Side-chain variation in an antibody Fv modelled against a Bacillus helix-turn-helix protein

A lysine projecting from a helix, met by a pair of antibody carboxylates, was the most distinctive residue of the site. It belonged to the target, a helix-turn-helix family protein from Bacillus, and the binder was an antibody Fv made of heavy and light variable domains. All structures and binding effects described here were computed, and none was measured.

Target sequence: MIFTLGQTLNELGITKNKLAVEAKIRHNTISDLVNGDASSIRMDTLQSIIDTLNVFATENGIDKVYGIKDVVKHEKDV

Starting design: VH: QITLKESGPTLVKPTQTLTLTCTFSGFSPPLSEMQVSWIRQPPGKALEWLALIIWSGSTDNNPSLKSRLTVTKDTSKNQVVLTMTNMDPVDTATYYCARVLQGFTFDYWGQGTLVTVSS VL: DIQMTQSPSSLSTSVGDRVTITCRASQGISSDLAWYQQKPGKAPKLLIYEASKLQSGVASRFSGSGSGTDFTFTISSLQPEDVATYFCQQYWDKPLTFGQGTKLEIK

Folding the sequences together gives this model.
């Protein structure tokens, strides 16, 4: 599994703290996902993150729909 | 290997507009997929973050300088351009461009260019 | 704005000594802190991110620790090439802010 949330936050120009506040998720949960230290993610947490990413995309005029692959994605080989 | 180089005038008079260009070379991914920041360091003082441009072209400027700063990208020329209006002697500093890494740290910096603002 | 305060402002030690530099944030920033090395006339080089994670290609004698408001940067055994100014940077919130730096010299 490859954690992609860090790249996504850079792409949107928002800090981890900004995401945590707006998604109503603990900062440590966001940090663990960004740093690749998370062993699990709750489905409601994942949904809240994705929903918040799409709000930020609209606010920044970015014509992209964010999904699961913008938080975590499967690594093809390894 | 990514390299960045700042170019522009080294001497500017008060009230004039400063334009600095950051030119990228030897890079992967392309500039269209990179975020770039402008950062300055007044002589003997701490670094000051000026602005960030994300891959969409949207910008986020330091609030203390917000209305004075414009940052644009020209991906066909591999350039990011900073424009800063109404220069004042307190704006004398070394100006850097830097690639933004995940988490808003800066892994590749240009060599910097000293801009002196005086009459 | 989050103010970053470093201590000491300068330090002179011997090759092989352990060096410790501290950085304090004016509010909690969790572990959203980086350390940079800047040699005279050169651009900064990123050494440490997330308070304690070593950037790729950086020597293992460099380390960082801390969380919240108080952070420590350590060189376990000072080498001649480590003469530089070191500074911290927070990325908890914008505007991004930097410490004023610690100038490290060899006796």
């Amino acid at each position: 599994m490859i954690f992609t949330l860090g790249q996504t936050l850079n792409e949107l120009g928002i800090t981890k703290n900004k995401l945590a506040v707006e998604a109503k998720i603990r900062h440590n949960t966001i940090s663990d996902l960004v740093n690749g230290d998370a062993s699990s993610i709750r489905m409601d947490t994942l949904q809240s993150i994705i929903d918040t990413l799409n709000v930020f995309a609209t606010e920044n005029g970015i014509d992209k729909v964010y999904g699961i692959k913008d938080v975590v994605k499967h690594e093809k080989d390894v | 290997q990514i390299t960045l180089k700042e170019s522009g005038p080294t001497l500017v008079k008060p009230t004039q507009t400063l334009t600095l260009t950051c030119t990228f070379s030897g890079f992967s991914p392309p500039l269209s997929e990179m975020q770039v920041s402008w950062i300055r360091q007044p002589p003997g003082k701490a670094l000051e973050w000026l602005a960030l441009i994300i891959w969409s072209g949207s910008t986020d400027n330091n609030p203390s300088l917000k209305s004075r700063l414009t940052v644009t990208k020209d991906t066909s020329k591999n350039q990011v351009v900073l424009t800063m209006t109404n220069m004042d002697p307190v704006d004398t500093a070394t100006y850097y461009c830097a690639r933004v890494l995940q988490g808003f740290t800066f892994d590749y910096w240009g060599q910097g260019t000293l801009v002196t603002v005086s009459s | 704005d989050i103010q970053m305060t470093q201590s000491p402002s300068s330090l002179s030690t011997s090759v092989g000594d352990r060096v410790t530099i501290t950085c304090r944030a004016s509010q909690g920033i969790s572990s959203d802190l980086a350390w940079y090395q800047q040699k005279p006339g050169k651009a900064p080089k990123l050494l440490i991110y997330e308070a304690s994670k070593l950037q790729s290609g950086v020597a293992s004698r460099f380390s960082g620790s801390g969380s919240g408001t108080d952070f420590t940067f350590t060189i376990s055994s000072l080498q001649p090439e480590d003469v530089a100014t070191y500074f911290c940077q927070q990325y908890w919130d914008k505007p991004l802010t930097f410490g004023q730096g610690t100038k490290l010299e060899i006796k």

Numbering runs sequentially along each chain and follows no antibody scheme. Binder residues are marked heavy or light, and all others belong to the target. In the starting model, light Asp32 and light Glu50 formed salt bridges with that lysine, Lys16. Heavy Phe104 lay across the preceding loop of Gly13, Ile14 and Thr15, while other heavy residues met the helical stretch from Asn10 to Leu12 and the region around Asn60 and Ile62. Each trial was made from and compared with the baseline, meaning the best design up to that point.

1. Heavy Q102D was predicted to impair binding. The glutamine, in CDR-H3, had rested against Gly6, whereas the aspartate variant could not be placed reliably on the target. A shorter, charged side chain may have suited this spot less well, since glycine offers nothing to balance a carboxylate. The starting design remained the baseline.

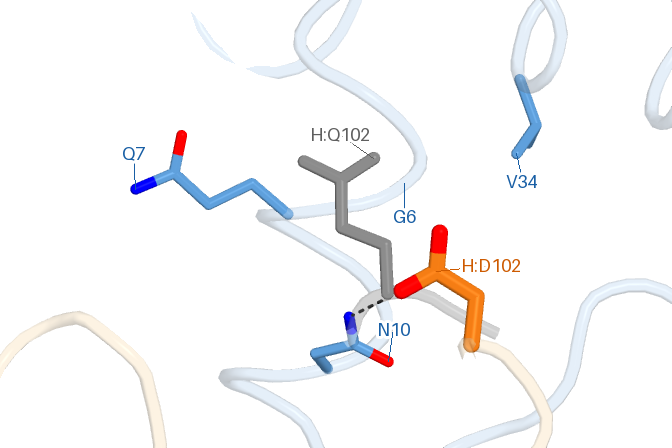
Heavy Q102D is shown near target Gly6, Gln7, Asn10 and Val34, with the old side chain in gray, the new one in orange and target residues in blue. The close-ups each come from a single predicted structure, whose polar contacts are dashed; the description keeps to bonds found in a majority of the models.

2. With light K94L, predicted affinity decreased, and the mutation was dropped. This CDR-L3 lysine had hydrogen-bonded to the backbone of Gly13 and lain against Thr15. The leucine variant gave no dependable binding arrangement, plausibly because a hydrocarbon side chain cannot donate a hydrogen bond to a backbone carbonyl.

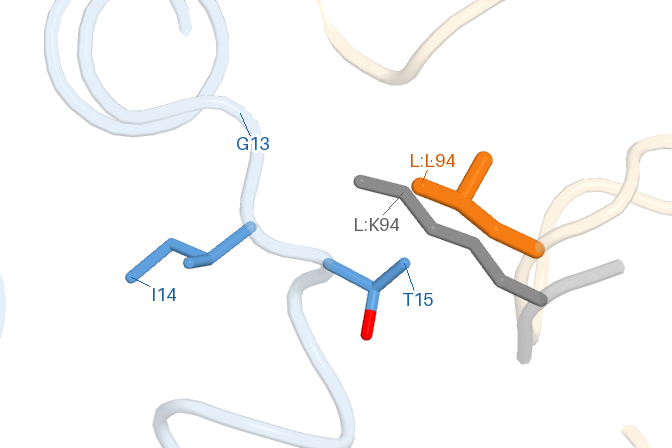
Light K94L is shown beside target Gly13, Ile14 and Thr15.

3. Heavy S58D was expected to reduce affinity and was not kept. The serine, in CDR-H2, had formed a hydrogen bond with the backbone of Asn60, and with aspartate the geometry of the complex became uncertain. A hydroxyl can both donate and accept hydrogen bonds, whereas a carboxylate only accepts them, so the loss of a donor was a possible cause.

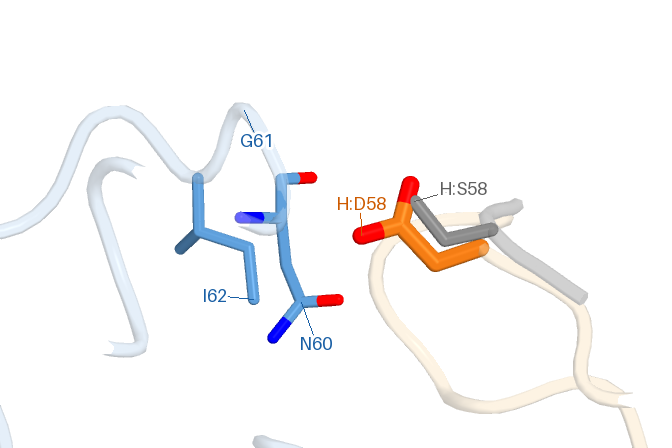
Heavy S58D is laid onto the earlier design's pose, near target Asn60, Gly61 and Ile62.

4. Light K53L was predicted to improve binding and entered the baseline. The CDR-L2 lysine had leaned on Asn35 and formed a salt bridge with Asp37, while the leucine made no lasting contact with the target. Elsewhere, heavy Leu52 came to rest against Gly13. The local contacts did not explain the gain, although exposed salt bridges often contribute little once the cost of shedding water is paid.

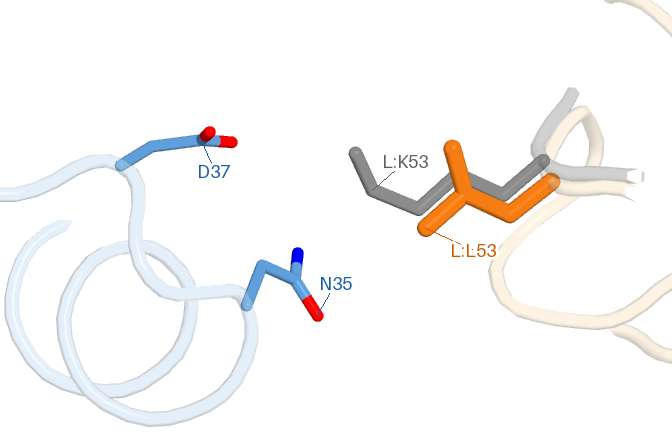
Light K53L is shown with target Asn35 and Asp37.

5. Predicted affinity increased with light W92Y, which was carried forward. Like the tryptophan, the CDR-L3 tyrosine lay against Asn17 and His27 and bonded to Thr15 through its own backbone. It also added a hydrogen bond to Asn17, and light Ser30 came into contact with His27. Tyrosine probably suited this polar patch because it preserved an aromatic face while supplying a hydroxyl.

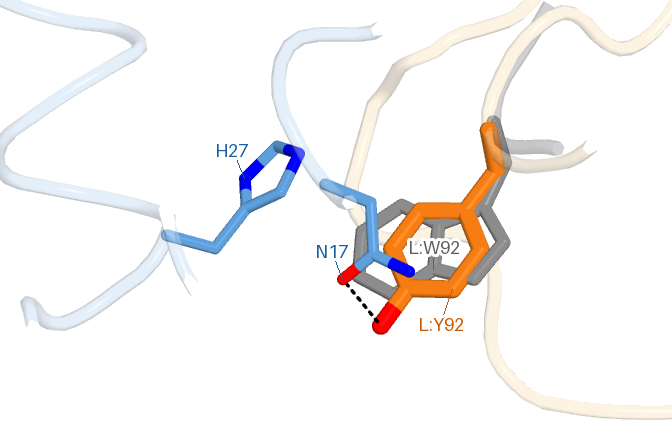
Light W92Y is shown with target Asn17 and His27.

6. Light D32V was expected to reduce affinity sharply, so the aspartate stayed. From CDR-L1 it had formed a salt bridge with Lys16 and a hydrogen bond with His27. Valine's nonpolar side chain can make neither interaction, which may explain why no trustworthy model of the complex emerged.

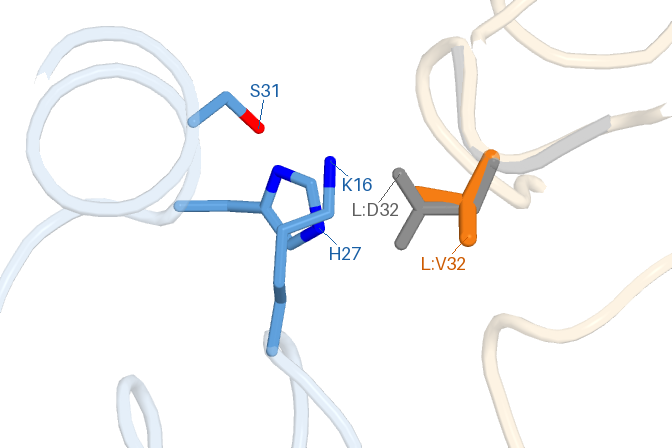
Light D32V is laid onto the earlier design's pose, near target Lys16, His27 and Ser31.

7. Heavy S56A/L101S was expected to enhance affinity, and both mutations joined the baseline. In CDR-H2, heavy Ala56 kept the serine's contact with Ile62, a reasonable partner for a methyl group. In CDR-H3, heavy Leu101 had by now only grazed Asn10, and serine restored the hydrogen bond that the binder backbone had made to that residue in the starting model. Either mutation, or both, could have produced the gain.

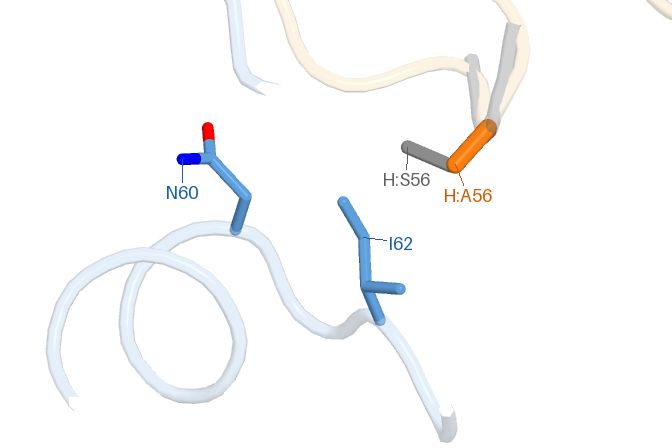
Heavy S56A is shown near target Asn60 and Ile62.

8. Heavy Q35D was predicted to impair binding severely and was discarded. The CDR-H1 glutamine had sat against Asn10 and Glu11, but the variant had no well-defined position on the target. Aspartate has less reach and would bring a negative charge near Glu11, and both features may have counted against it.

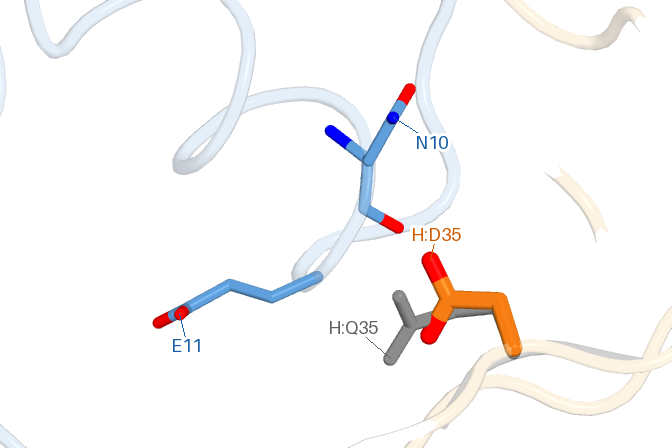
Heavy Q35D is laid onto the earlier design's pose, beside target Asn10 and Glu11.

9. With light K94H, predicted affinity decreased steeply, and lysine was retained. The hydrogen bond to the Gly13 backbone and the close contact with Thr15 gave way to glancing contacts with both residues. Together with the leucine result, this suggested that the position needed a donor on a long, flexible side chain, which histidine's compact ring could not supply.

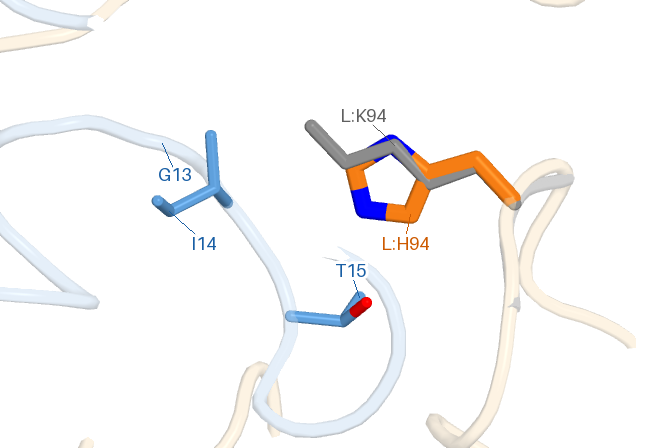
Light K94H is shown beside target Gly13, Ile14 and Thr15.

10. Light S30L was expected to reduce affinity greatly and was not adopted. The CDR-L1 serine had both touched His27 and hydrogen-bonded to it. Leucine kept the contact without the bond, and the backbone of light Tyr92 also lost its bond to Thr15. The added bulk may therefore have disturbed the seating of the neighbouring loop.

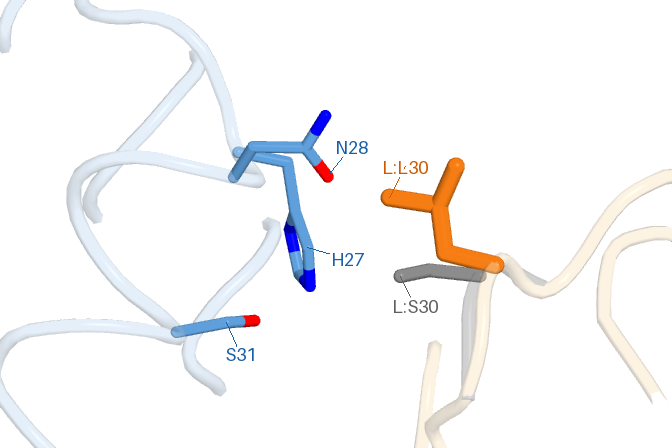
Light S30L is shown near target His27, Asn28 and Ser31.

11. Light D32N was predicted to impair binding strongly, leaving the baseline unchanged. Where aspartate had engaged Lys16 and His27, asparagine yielded no reliable arrangement. Because asparagine is nearly the same size and can still form hydrogen bonds, this result pointed more directly than the valine did to a need for negative charge.

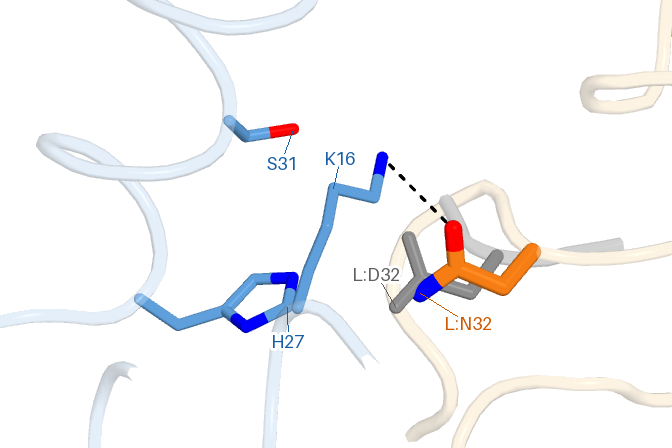
Light D32N is shown with target Lys16, His27 and Ser31.

12. Heavy S101Y left predicted affinity essentially unchanged, and serine stayed in the baseline. Both residues bonded to Asn10 through their backbone. An interaction made by the main chain can tolerate very different side chains, which probably explained the neutral result.

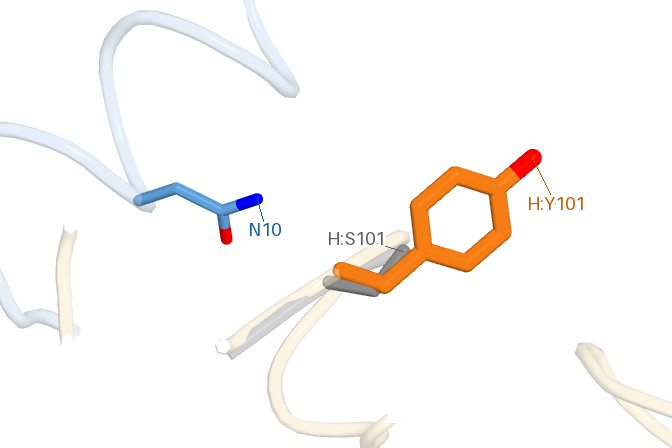
Heavy S101Y is shown beside target Asn10.

13. Predicted affinity decreased markedly with light D32F/Y92H, and neither mutation was kept. The aspartate had held Lys16 and His27, and the tyrosine had met Thr15, Asn17 and His27, but the variant could not be positioned with any certainty. Given the earlier replacements of light Asp32, losing its charge may have been enough, so the histidine's own effect remained unknown.

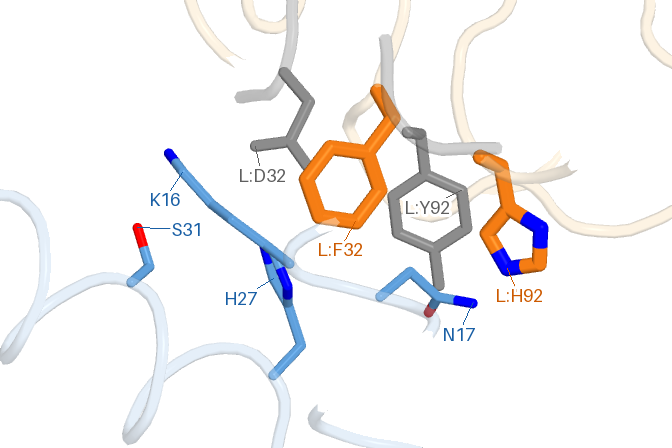
Light D32F/Y92H is shown with target Lys16, Asn17, His27 and Ser31.

14. Heavy I54N was expected to have little effect on affinity and was not carried forward. The CDR-H2 isoleucine had lain against Glu11 and Leu12, while asparagine touched Leu12 and bonded to its backbone. Heavy Gln35 exchanged its packing with Asn10 and Glu11 for a hydrogen bond to the Asn10 backbone. Heavy Trp55 gained a contact with Gln7 and a bond to Asn10, and heavy Leu52 left Gly13. The new interactions appeared to offset the lost ones.

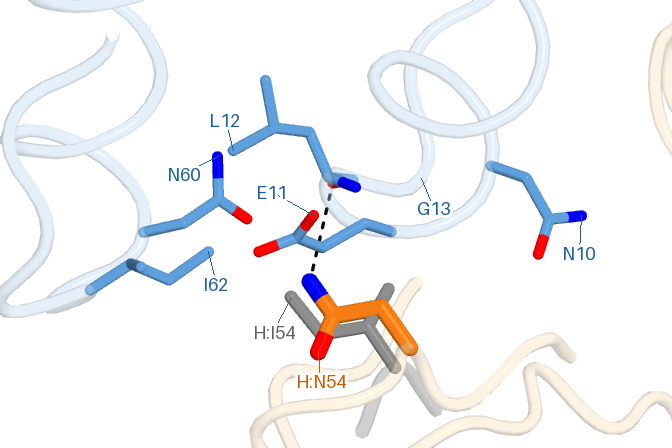
Heavy I54N is shown among target Asn10, Glu11, Leu12, Gly13, Asn60 and Ile62.

15. The combination heavy Q35D/light D32N was predicted to impair binding severely and was set aside. The original residues had contacted Asn10 and Glu11 from the heavy side and Lys16 and His27 from the light, and no credible complex was obtained without them. Each mutation had been very unfavorable alone, and neither evidently rescued the other.

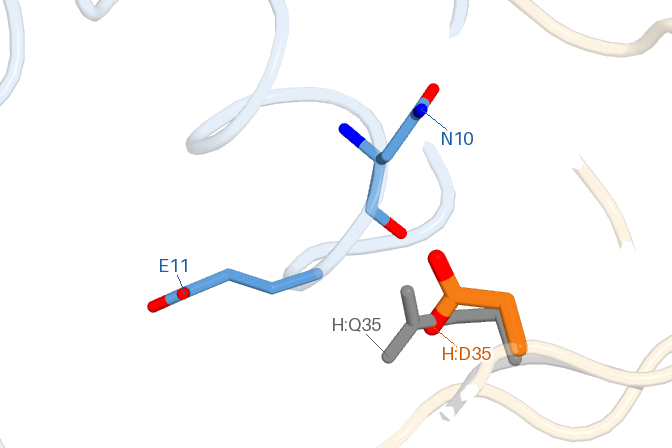
Heavy Q35D is superimposed on the earlier design's pose, near target Asn10 and Glu11.

16. With heavy Q102S, predicted affinity decreased, so glutamine remained. In this baseline it only brushed Asn10, and serine made similarly faint contacts with Gly6, Asn10 and Val34. These contacts explained little, but heavy Ser58 also lost its hydrogen bond to Asn60. Since aspartate had fared poorly too, shortening this side chain may have altered how the heavy chain settled.

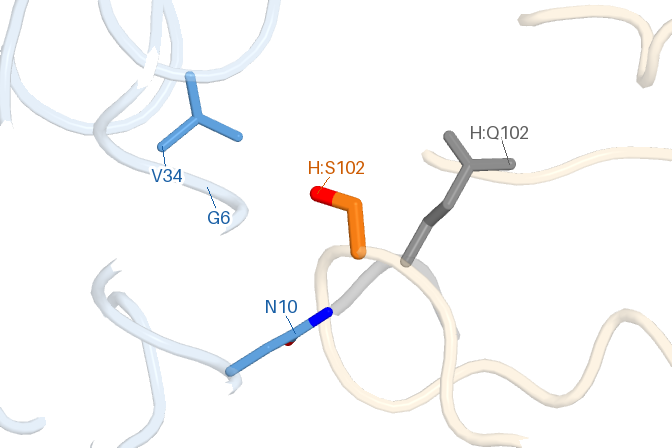
Heavy Q102S is shown near target Gly6, Asn10 and Val34.

17. Heavy Q35G/light Y92W was expected to reduce affinity substantially, and the baseline stood. Glycine gave up the contacts with Asn10 and Glu11, while tryptophan stayed against Asn17 and His27 but lacked the bonds to Thr15 and Asn17. Heavy Leu52, heavy Ile54 and heavy Ala56 also parted from Gly13, Leu12 and Ile62, respectively. The fifth trial had already favored tyrosine over tryptophan, and removing the glutamine side chain may additionally have loosened CDR-H2, although the shares could not be separated.

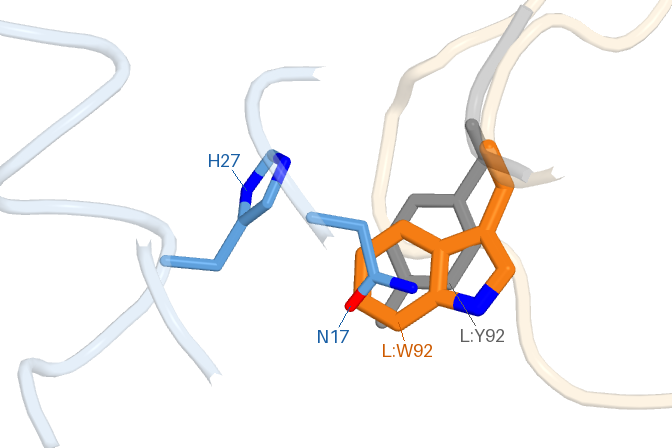
Light Y92W is shown with target Asn17 and His27.

18. Heavy Q102D/light S30R brought a large decrease in predicted affinity and was not retained. The aspartate rested on Gly6 in place of glutamine's faint contact with Asn10, and the arginine touched His27 without serine's hydrogen bond. Heavy Leu52 lost contact with Gly13, and heavy Ser58 lost its bond to Asn60. The aspartate had been unfavorable in the starting design, and arginine lacked the same His27 bond as leucine had, so both mutations may have contributed.

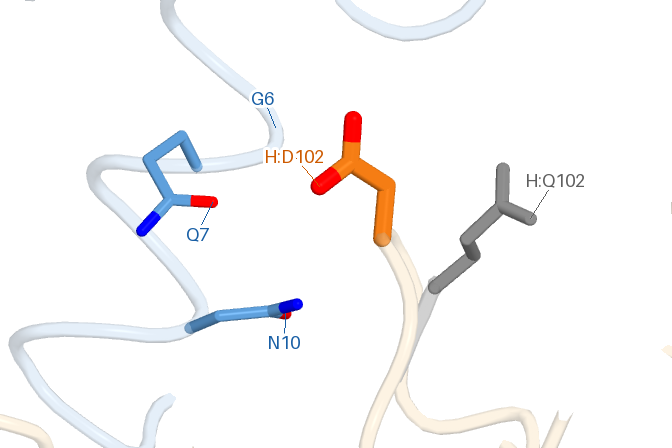
Heavy Q102D is shown near target Gly6, Gln7 and Asn10.

The best design overall was the baseline reached in the seventh trial, carrying heavy S56A/L101S and light K53L/W92Y. It was predicted to bind far better than the starting design, and its interface was modelled with confidence.

Final design: VH: QITLKESGPTLVKPTQTLTLTCTFSGFSPPLSEMQVSWIRQPPGKALEWLALIIWAGSTDNNPSLKSRLTVTKDTSKNQVVLTMTNMDPVDTATYYCARVSQGFTFDYWGQGTLVTVSS VL: DIQMTQSPSSLSTSVGDRVTITCRASQGISSDLAWYQQKPGKAPKLLIYEASLLQSGVASRFSGSGSGTDFTFTISSLQPEDVATYFCQQYYDKPLTFGQGTKLEIK

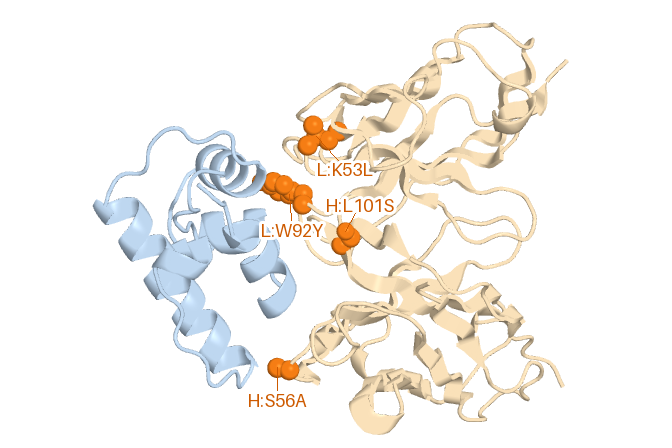
The whole final complex is shown with the target in pale blue, the binder in pale orange and the side chains that differ from the start as orange spheres.

On the light chain, the predictions favored closely matched polar chemistry. This meant a carboxylate at position 32 for Lys16 and His27, a lysine at 94 to reach the Gly13 backbone, a small hydroxyl side chain at 30 for His27, and a tyrosine at 92 to cover and bond with Asn17. Leucine was preferred to lysine at light 53, despite the loss of a salt bridge. Light Glu50, heavy Trp55 and heavy Phe104 also contacted the target in both the starting and final models, but were never varied.

On the heavy chain, the predictions favored glutamine at 35 against Asn10 and Glu11, glutamine at 102, serine at 58 for Asn60, and the pairing of alanine at 56 with serine at 101. There was some latitude at heavy 54, which accepted asparagine, and at heavy 101, which accepted tyrosine. The predictions argued against neutralizing light Asp32, giving up the side-chain hydrogen bonds of light Ser30 or light Lys94, shortening heavy Gln35 or heavy Gln102, and placing aspartate at heavy 35, 58 or 102.